The target was the sensory transduction protein LytR from Bacteroides ovatus.

Target sequence: MTTAPKLEQLLEYLGGAVPTPHYRERFLVSRKDEYITIEVQNVCFIHSQQNITRLYLTDGTSATIPYTLDQLEKEMNPASFFRANRQHMIQVRHIKKVSNWFNYKLKVEMNGYPQEEILISREKAATFKKWLDK

Starting binder sequence: NPRRRRVRNMIKYLIAQFLKGKRNLVILRIDGKTNVEMVPKSEDEVFAIIGEILKAFKEGRDIDLFMYPVSEDDQ

Predicted structure:
């Protein structure tokens, strides 16, 4: 039967079963001669510069991890984490405030990290606000 | 074929989220470059995204799909 809605028919043709996404829950980090785990809820934001990716934690400490932001974008829960820009991925629960910035950009301040400048581009600004307001 | 199954699962997930009435920012990257960045609001828009995925699949390109949930205040 070829009726509207056509998307429902296509989904059924593809087998109907929808995969349930699984997101990263923690990071295993090596320090000296020991391993520690970092639960993702304790990650304030993630910063990448010069191919070095670093977790910035709610306790004010940081840890280097062996993943790129492109890899993490696939692994982190998109309801909680947003790719703010090329260098930053942020977690919604740790955003302190969002301010207007030059050229229709937004500036995001993270709890405990007032000196980190995290910008949202003009192209993403409206959608970022809708991501926050869910 | 793992690549074919991955693309099929992308398409199924995209359709399922839309049919549930959920609004998402959909970002389609092909060979690491953003090809689509939009919030689809109609079946036609979802089919357009699927068309881009299938074109890239046929061309043997790398395909990544991201979906960020957004508010449903304008349906």
């Amino acid at each position: 039967m070829t009726t509207a809605p056509k998307l429902e028919q296509l989904l059924e043709y593809l087998g109907g079963a929808v995969p349930t996404p699984h997101y990263r829950e923690r990071f295993l980090v090596s320090r000296k001669d020991e391993y520690i785990t970092i639960e993702v809820q304790n990650v304030c934001f993630i910063h990448s510069q010069q191919n070095i990716t670093r977790l910035y934690l709610t306790d004010g400490t940081s840890a280097t991890i062996p993943y790129t932001l492109d890899q993490l974008e696939k692994e982190m829960n998109p309801a909680s984490f947003f790719r703010a820009n090329r260098q930053h991925m942020i977690q919604v629960r740790h955003i302190k405030k969002v301010s207007n910035w030059f050229n229709y950009k937004l500036k995001v301040e993270m709890n405990g990290y007032p000196q980190e400048e995290i910008l949202i581009s003009r192209e993403k600004a409206a959608t970022f606000k809708k991501w926050l307001d869910k | 074929n793992p690549r074919r199954r991955r693309v099929r699962n992308m398409i199924k997930y995209l359709i399922a989220q839309f049919l549930k009435g959920k609004r998402n920012l959909v970002i389609l990257r092909i060979d690491g470059k953003t090809n689509v960045e939009m919030v689809p609001k109609s079946e036609d828009e979802v089919f357009a995204i699927i068309g881009e995925i299938l074109k890239a699949f046929k061309e043997g390109r790398d395909i990544d799909l991201f979906m960020y949930p957004v508010s449903e205040d304008d349906q």

All structures and binding outcomes described here were predicted by computation, and none was measured in an assay.

The first mutant carried N35Q in the binder's second strand, where Asn35 made no consistent contact with the target. It scored above the starting design and became the parent sequence. Gln35 also stayed clear of the target, although elsewhere binder Ser71 came to rest against target Lys134. Any benefit was presumably indirect, since nothing at the replaced position explained it.

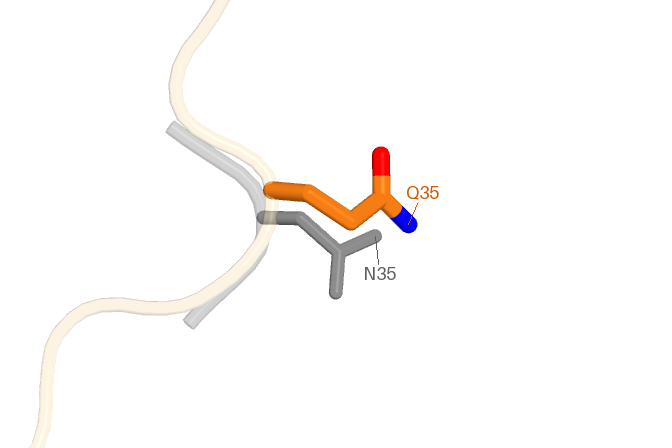
Close-up of N35Q, with the old side chain in gray and the new one in orange; target residues, blue in the close-ups, were too distant to be drawn here. In every panel, a dashed line is a polar contact in that particular model; some don't hold up in repeat predictions, and the text doesn't count them.

The replacement Y68M fell in the third strand. Binder Tyr68 had formed a hydrogen bond with target Glu73 and lain against that residue, Pro78, Phe82 and Trp131. The mutant scored far below the parent sequence, and no reliable complex could be modelled. Methionine is hydrophobic but has neither a flat ring nor a hydroxyl group, so it probably could not serve both the aromatic patch and the acidic side chain beside it.

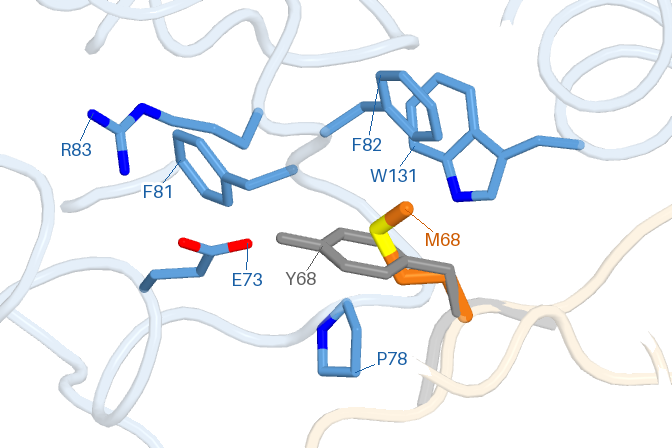
Y68M superimposed on the parent pose, with target Glu73, Pro78, Phe81, Phe82, Arg83 and Trp131.

On the same strand, F66K replaced a phenylalanine that had rested against target Glu73 and Lys74. This mutant also scored far below the parent sequence. Its position on the target was uncertain, so no contacts could be assigned to Lys66. Although a lysine might have paired with target Glu73, it would also have brought positive charge near Lys74 and given poorer nonpolar cover to the aliphatic parts of both side chains.

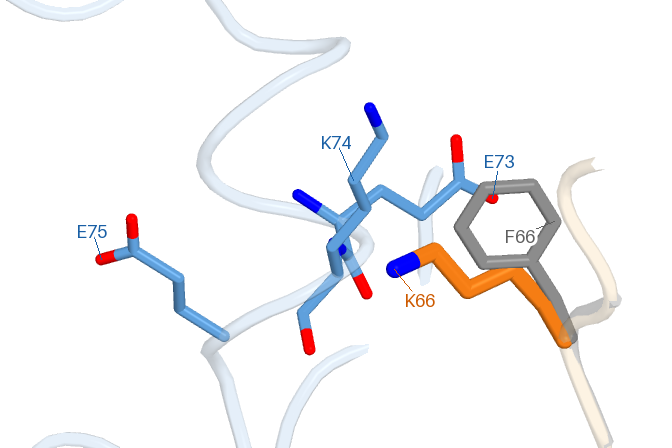
F66K overlaid on the parent pose, beside target Glu73, Lys74 and Glu75.

In the binder's first helix, I15L altered a residue that sat among target Leu7, Leu10 and Leu11. The result was a score far below that of the parent sequence. Leu15 touched the same leucines, binder Lys12 gained a hydrogen bond to the backbone of target Leu14, and binder Leu19 reached target Leu11, while binder Ser71 lost its contact with target Lys134. These shifts did not readily account for so large a drop. The branching of isoleucine may simply have fitted this leucine surface better than that of its isomer.

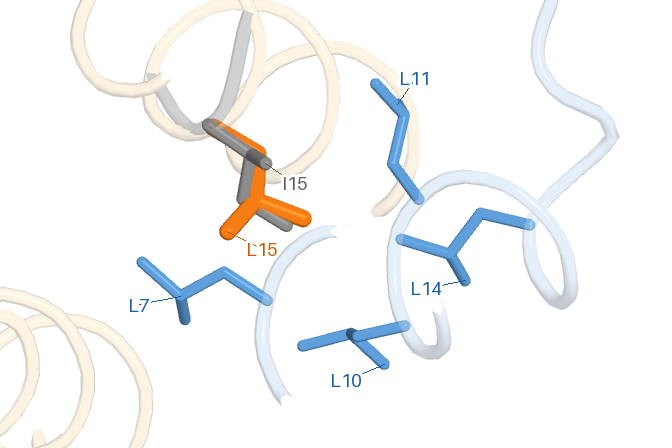
I15L among target Leu7, Leu10, Leu11 and Leu14.

The mutant R29Q changed an arginine in the first strand that had formed a salt bridge with target Glu73 while lying close to the positive charge of target Arg83. It scored far below the parent sequence. Gln29 made no lasting contact with the target, which suggested that the salt bridge had been worth more than any relief from repulsion.

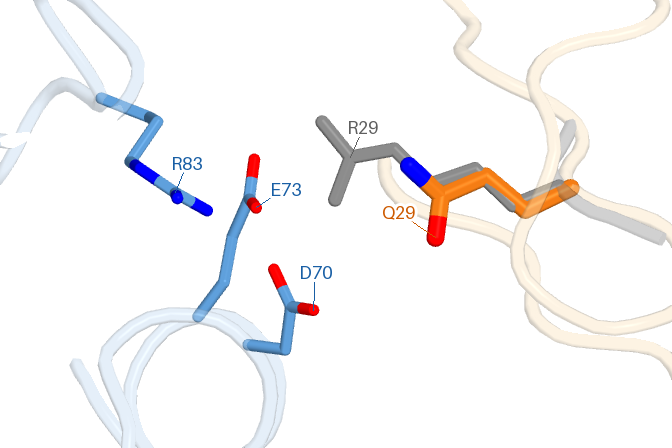
R29Q with target Asp70, Glu73 and Arg83.

E43M and V46L were introduced together in the second helix, where binder Glu43 and Val46 both touched target Leu7. The double mutant scored far below the parent sequence and could not be placed on the target with confidence. Removing a negative charge near target Lys6 or crowding Leu7 with a larger side chain could each have contributed, but the two replacements were not tested separately.

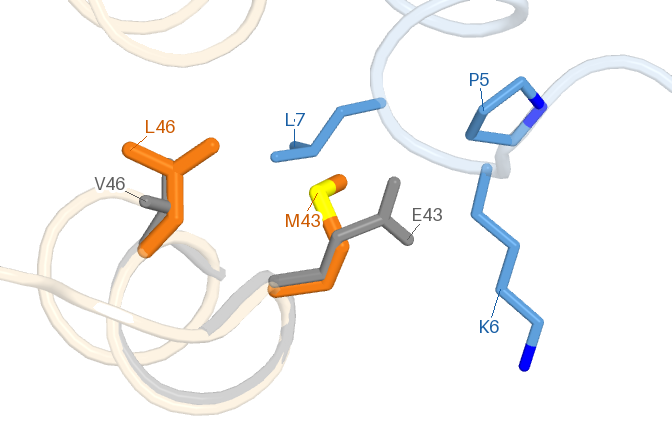
E43M and V46L superimposed on the parent pose, with target Pro5, Lys6 and Leu7.

Another pair combined A16S in the first helix with E37A in the second strand. Binder Ala16 had lain against target Val18, whereas binder Glu37 only grazed target Lys124. This mutant scored below the parent sequence, and neither new residue kept a steady contact. A polar hydroxyl may have suited the valine less well than a plain methyl group did, although the loss of a weak attraction to Lys124 could also have mattered.

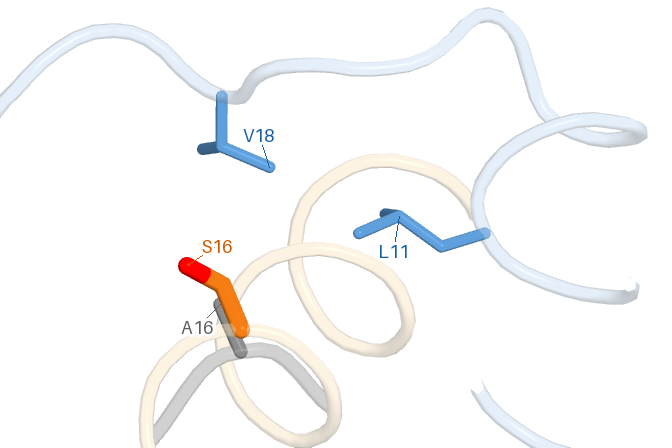
A16S with target Leu11 and Val18.

R29N returned to binder Arg29, the salt-bridge partner of target Glu73 and a neighbour of target Arg83. Its score fell far below that of the parent sequence, and the prediction gave no dependable arrangement of the two chains. Like glutamine, asparagine is neutral and shorter than arginine. Both results were consistent with a need for a long, positively charged side chain that could reach Glu73.

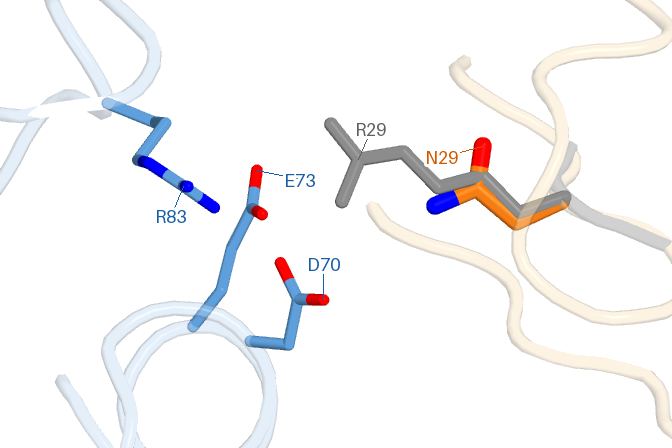
R29N overlaid on the parent pose, near target Asp70, Glu73 and Arg83.

In the loop after the third strand, S71E replaced a serine that touched target Lys134 and shared a main-chain hydrogen bond with the backbone of target Lys130. The mutant scored far below the parent sequence, with no trustworthy model of the complex. A glutamate might have seemed a good match for the nearby lysines, and a backbone bond does not require any particular side chain. One possible explanation was that the loop needed a small residue to approach closely enough to make that bond.

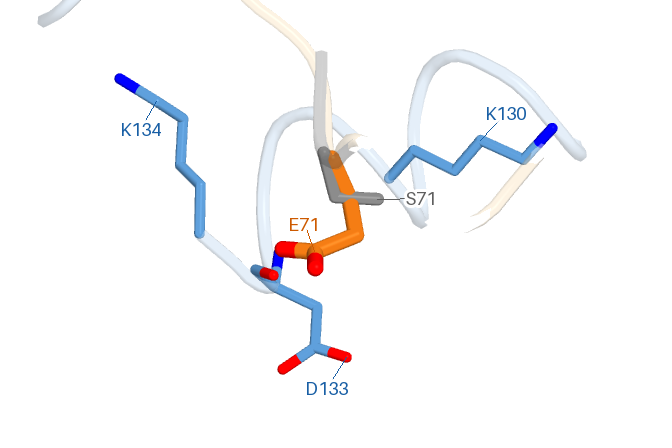
S71E with target Lys130, Asp133 and Lys134.

The replacement F47L shortened a side chain in the second helix that had leaned on target Lys6 and Leu7. It scored about level with the parent sequence, which was retained. Leu47 kept both neighbours, although a salt bridge between binder Asp73 and target Lys130 was lost elsewhere. An aliphatic side chain therefore appeared to serve about as well as a ring at this position.

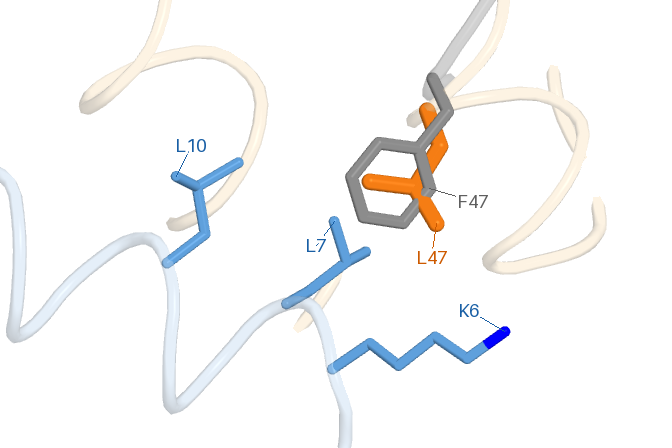
F47L with target Lys6, Leu7 and Leu10.

R8F and V70W placed aromatic residues at two separate sites. Binder Arg8, in the first helix, had touched target Leu14, and binder Val70, in the loop after the third strand, had rested on target Lys130 and Trp131. Together the replacements scored far below the parent sequence and left the binding mode unresolved. Tryptophan may have been too bulky for the space that valine filled, but its effect could not be separated from that of Phe8.

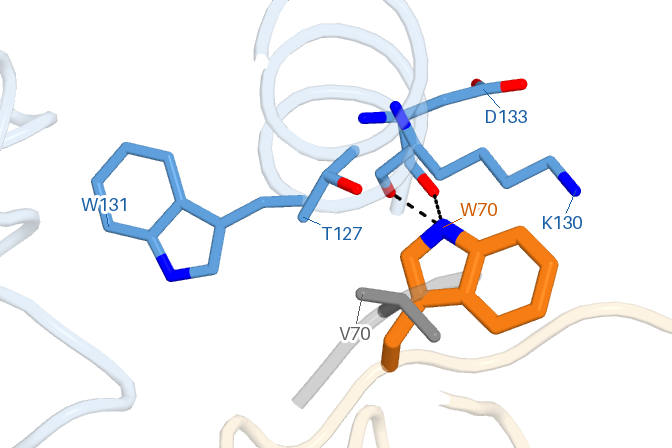
V70W with target Thr127, Lys130, Trp131 and Asp133.

F47L was then combined with F66I. In the parent sequence, binder Phe47 contacted target Lys6 and Leu7, and binder Phe66 contacted target Glu73 and Lys74. This mutant scored far above the parent sequence and took its place, so that both replacements were carried forward with N35Q.

Leu47 kept the contacts of the phenylalanine, while Ile66 touched only Glu73. The second helix also engaged the target more fully: binder Glu43 lay against target Lys6 and formed a hydrogen bond to the backbone of Leu7, and binder Ile50 reached target Leu10. Because F47L alone had made little difference, the gain pointed to F66I, either by itself or in cooperation with Leu47. Isoleucine favors strand conformations and, unlike the lysine tried earlier, kept position 66 nonpolar, which may have helped the binder settle against the target.

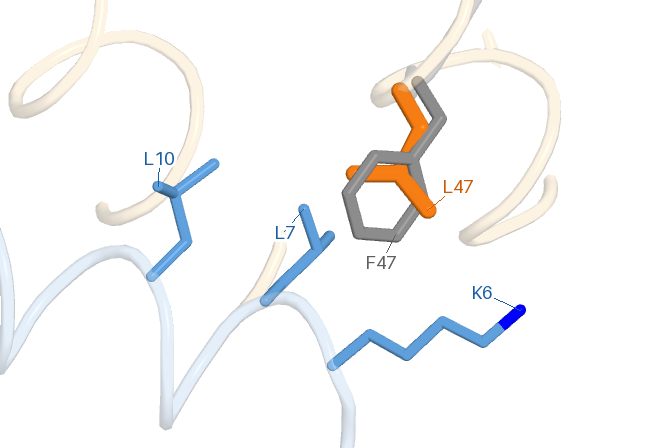
F47L in the mutant that also carried F66I, with target Lys6, Leu7 and Leu10.

M67V and Y68H altered adjacent residues of the third strand. Binder Met67 had only brushed target Pro78. Binder Tyr68 lay against target Glu73, Pro78, Phe82 and Trp131, with hydrogen bonds to Glu73 and to the backbone of Arg83. The mutant scored far below the new parent sequence.

Val67 remained at the margin of the interface. His68 still touched Pro78, Phe82 and Trp131 and formed a hydrogen bond to the backbone of Pro78, but it no longer engaged Glu73 or Arg83. Binder Ile50 also parted from target Leu10, and binder Pro69 from target Pro78. Read alongside Y68M, this suggested that the reach and hydroxyl group of tyrosine mattered, although M67V could have shared in the loss.

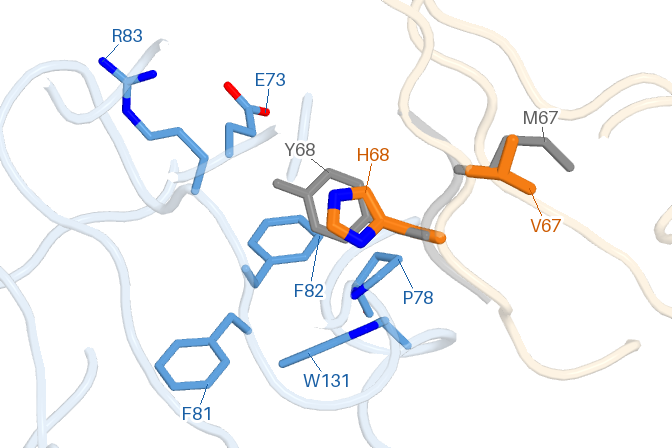
Y68H and M67V with target Glu73, Pro78, Phe81, Phe82, Arg83 and Trp131.

The next mutant paired D44A in the second helix with P69S at the end of the third strand. Binder Asp44 had no regular partner on the target, whereas binder Pro69 fitted against target Pro78, Ala79 and Lys134. The pair scored far below the parent sequence. Neither new residue held a contact, and binder Lys12 no longer touched target Pro19. Losing the nonpolar ring and backbone rigidity of proline offered a plausible explanation, but an effect of D44A was not excluded.

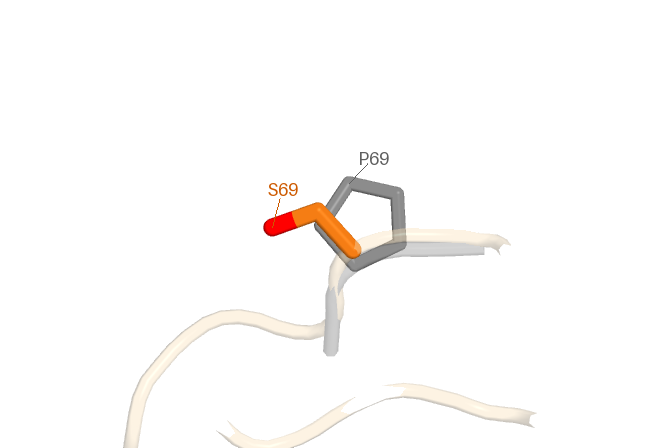
P69S with the parent binder superimposed on the mutant's pose, and no target residue near enough to be drawn.

K20Q and V70I changed a first-helix lysine that had no steady contact with the target and the loop valine that lay on target Lys130 and Trp131. The score was essentially that of the parent sequence, and neither replacement was kept. Gln20 remained outside the interface, and Ile70 had the same partners as valine. The extra carbon at position 70 seemed to be accommodated without adding anything useful.

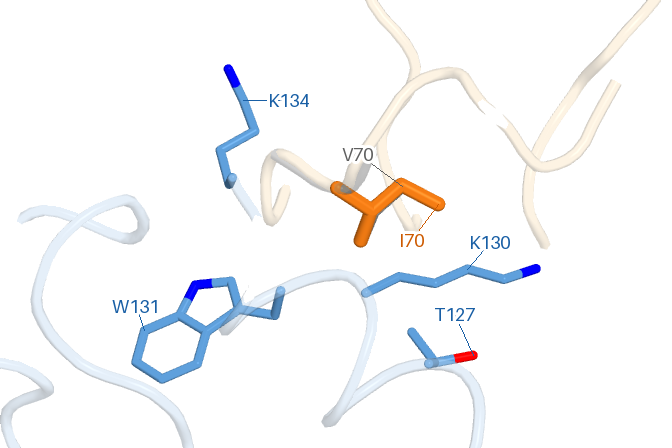
V70I in the mutant that also carried K20Q, with target Thr127, Lys130, Trp131 and Lys134.

V70I was also made alone, again replacing the valine beside target Lys130 and Trp131. It scored on a par with the parent sequence and was not adopted. Ile70 once more preserved both contacts, which implied that the two replacements in the preceding mutant had each been nearly neutral.

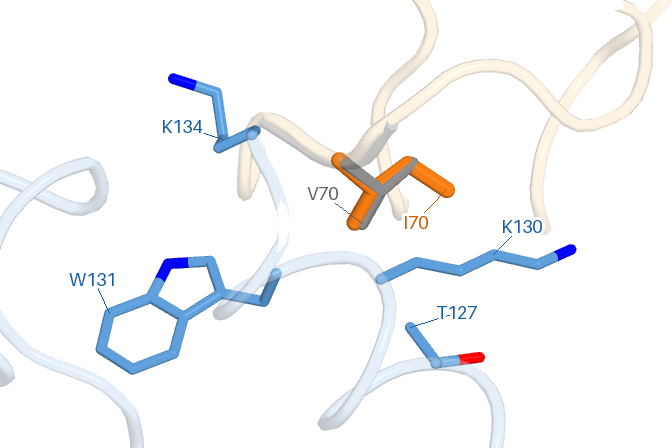
V70I alone, with target Thr127, Lys130, Trp131 and Lys134.

The best design overall carried N35Q, F47L and F66I. It scored far above the starting design in predicted binding, and its interface was modelled with confidence.

Final binder sequence: NPRRRRVRNMIKYLIAQFLKGKRNLVILRIDGKTQVEMVPKSEDEVLAIIGEILKAFKEGRDIDLIMYPVSEDDQ

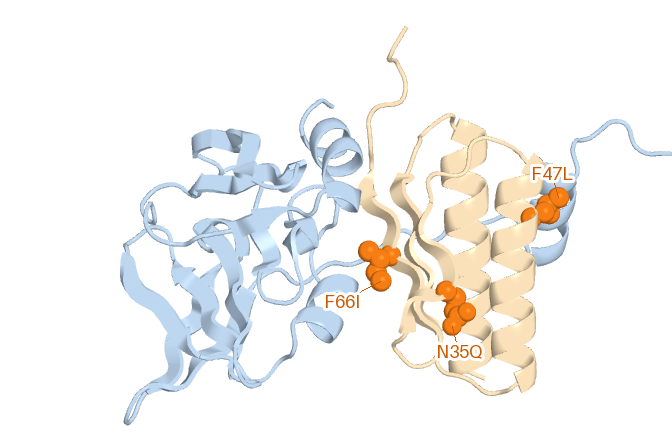
The final complex, with the target in pale blue, the binder in pale orange and the side chains changed by N35Q, F47L and F66I as orange spheres.

Taken together, the predictions favored a binder that covered two regions of LytR. The first was the helical surface formed by target Leu7, Leu10, Leu11 and Leu14, with Val18 nearby, which called for closely fitted nonpolar side chains. The binder supplied Ile11, Ile15, Ala16, Phe18 and Leu19 from its first helix and Val46, Leu47 and Ile50 from its second, while its Lys12 and Glu43 formed hydrogen bonds to the target backbone. Isoleucine was strongly preferred to leucine at position 15, whereas position 47 accepted leucine or phenylalanine.

At the second region, around target Glu73, Pro78, Phe82 and Trp131, the predictions favored tyrosine at binder position 68 and arginine at 29, both engaging Glu73, with binder Asp64 paired to target Lys74. The best-scoring arrangement also had isoleucine at binder position 66 together with leucine at 47, proline at 69, valine at 70, where isoleucine did about as well, and serine at 71. Glutamine was favored over asparagine at 35 despite lying outside the interface.

The predictions argued against neutral amides at binder position 29, lysine at 66, methionine at 68 and glutamate at 71. Serine at 16 or 69, histidine at 68, and the pairs Met43 with Leu46 and Phe8 with Trp70 were also disfavored, though only on the evidence of double mutants.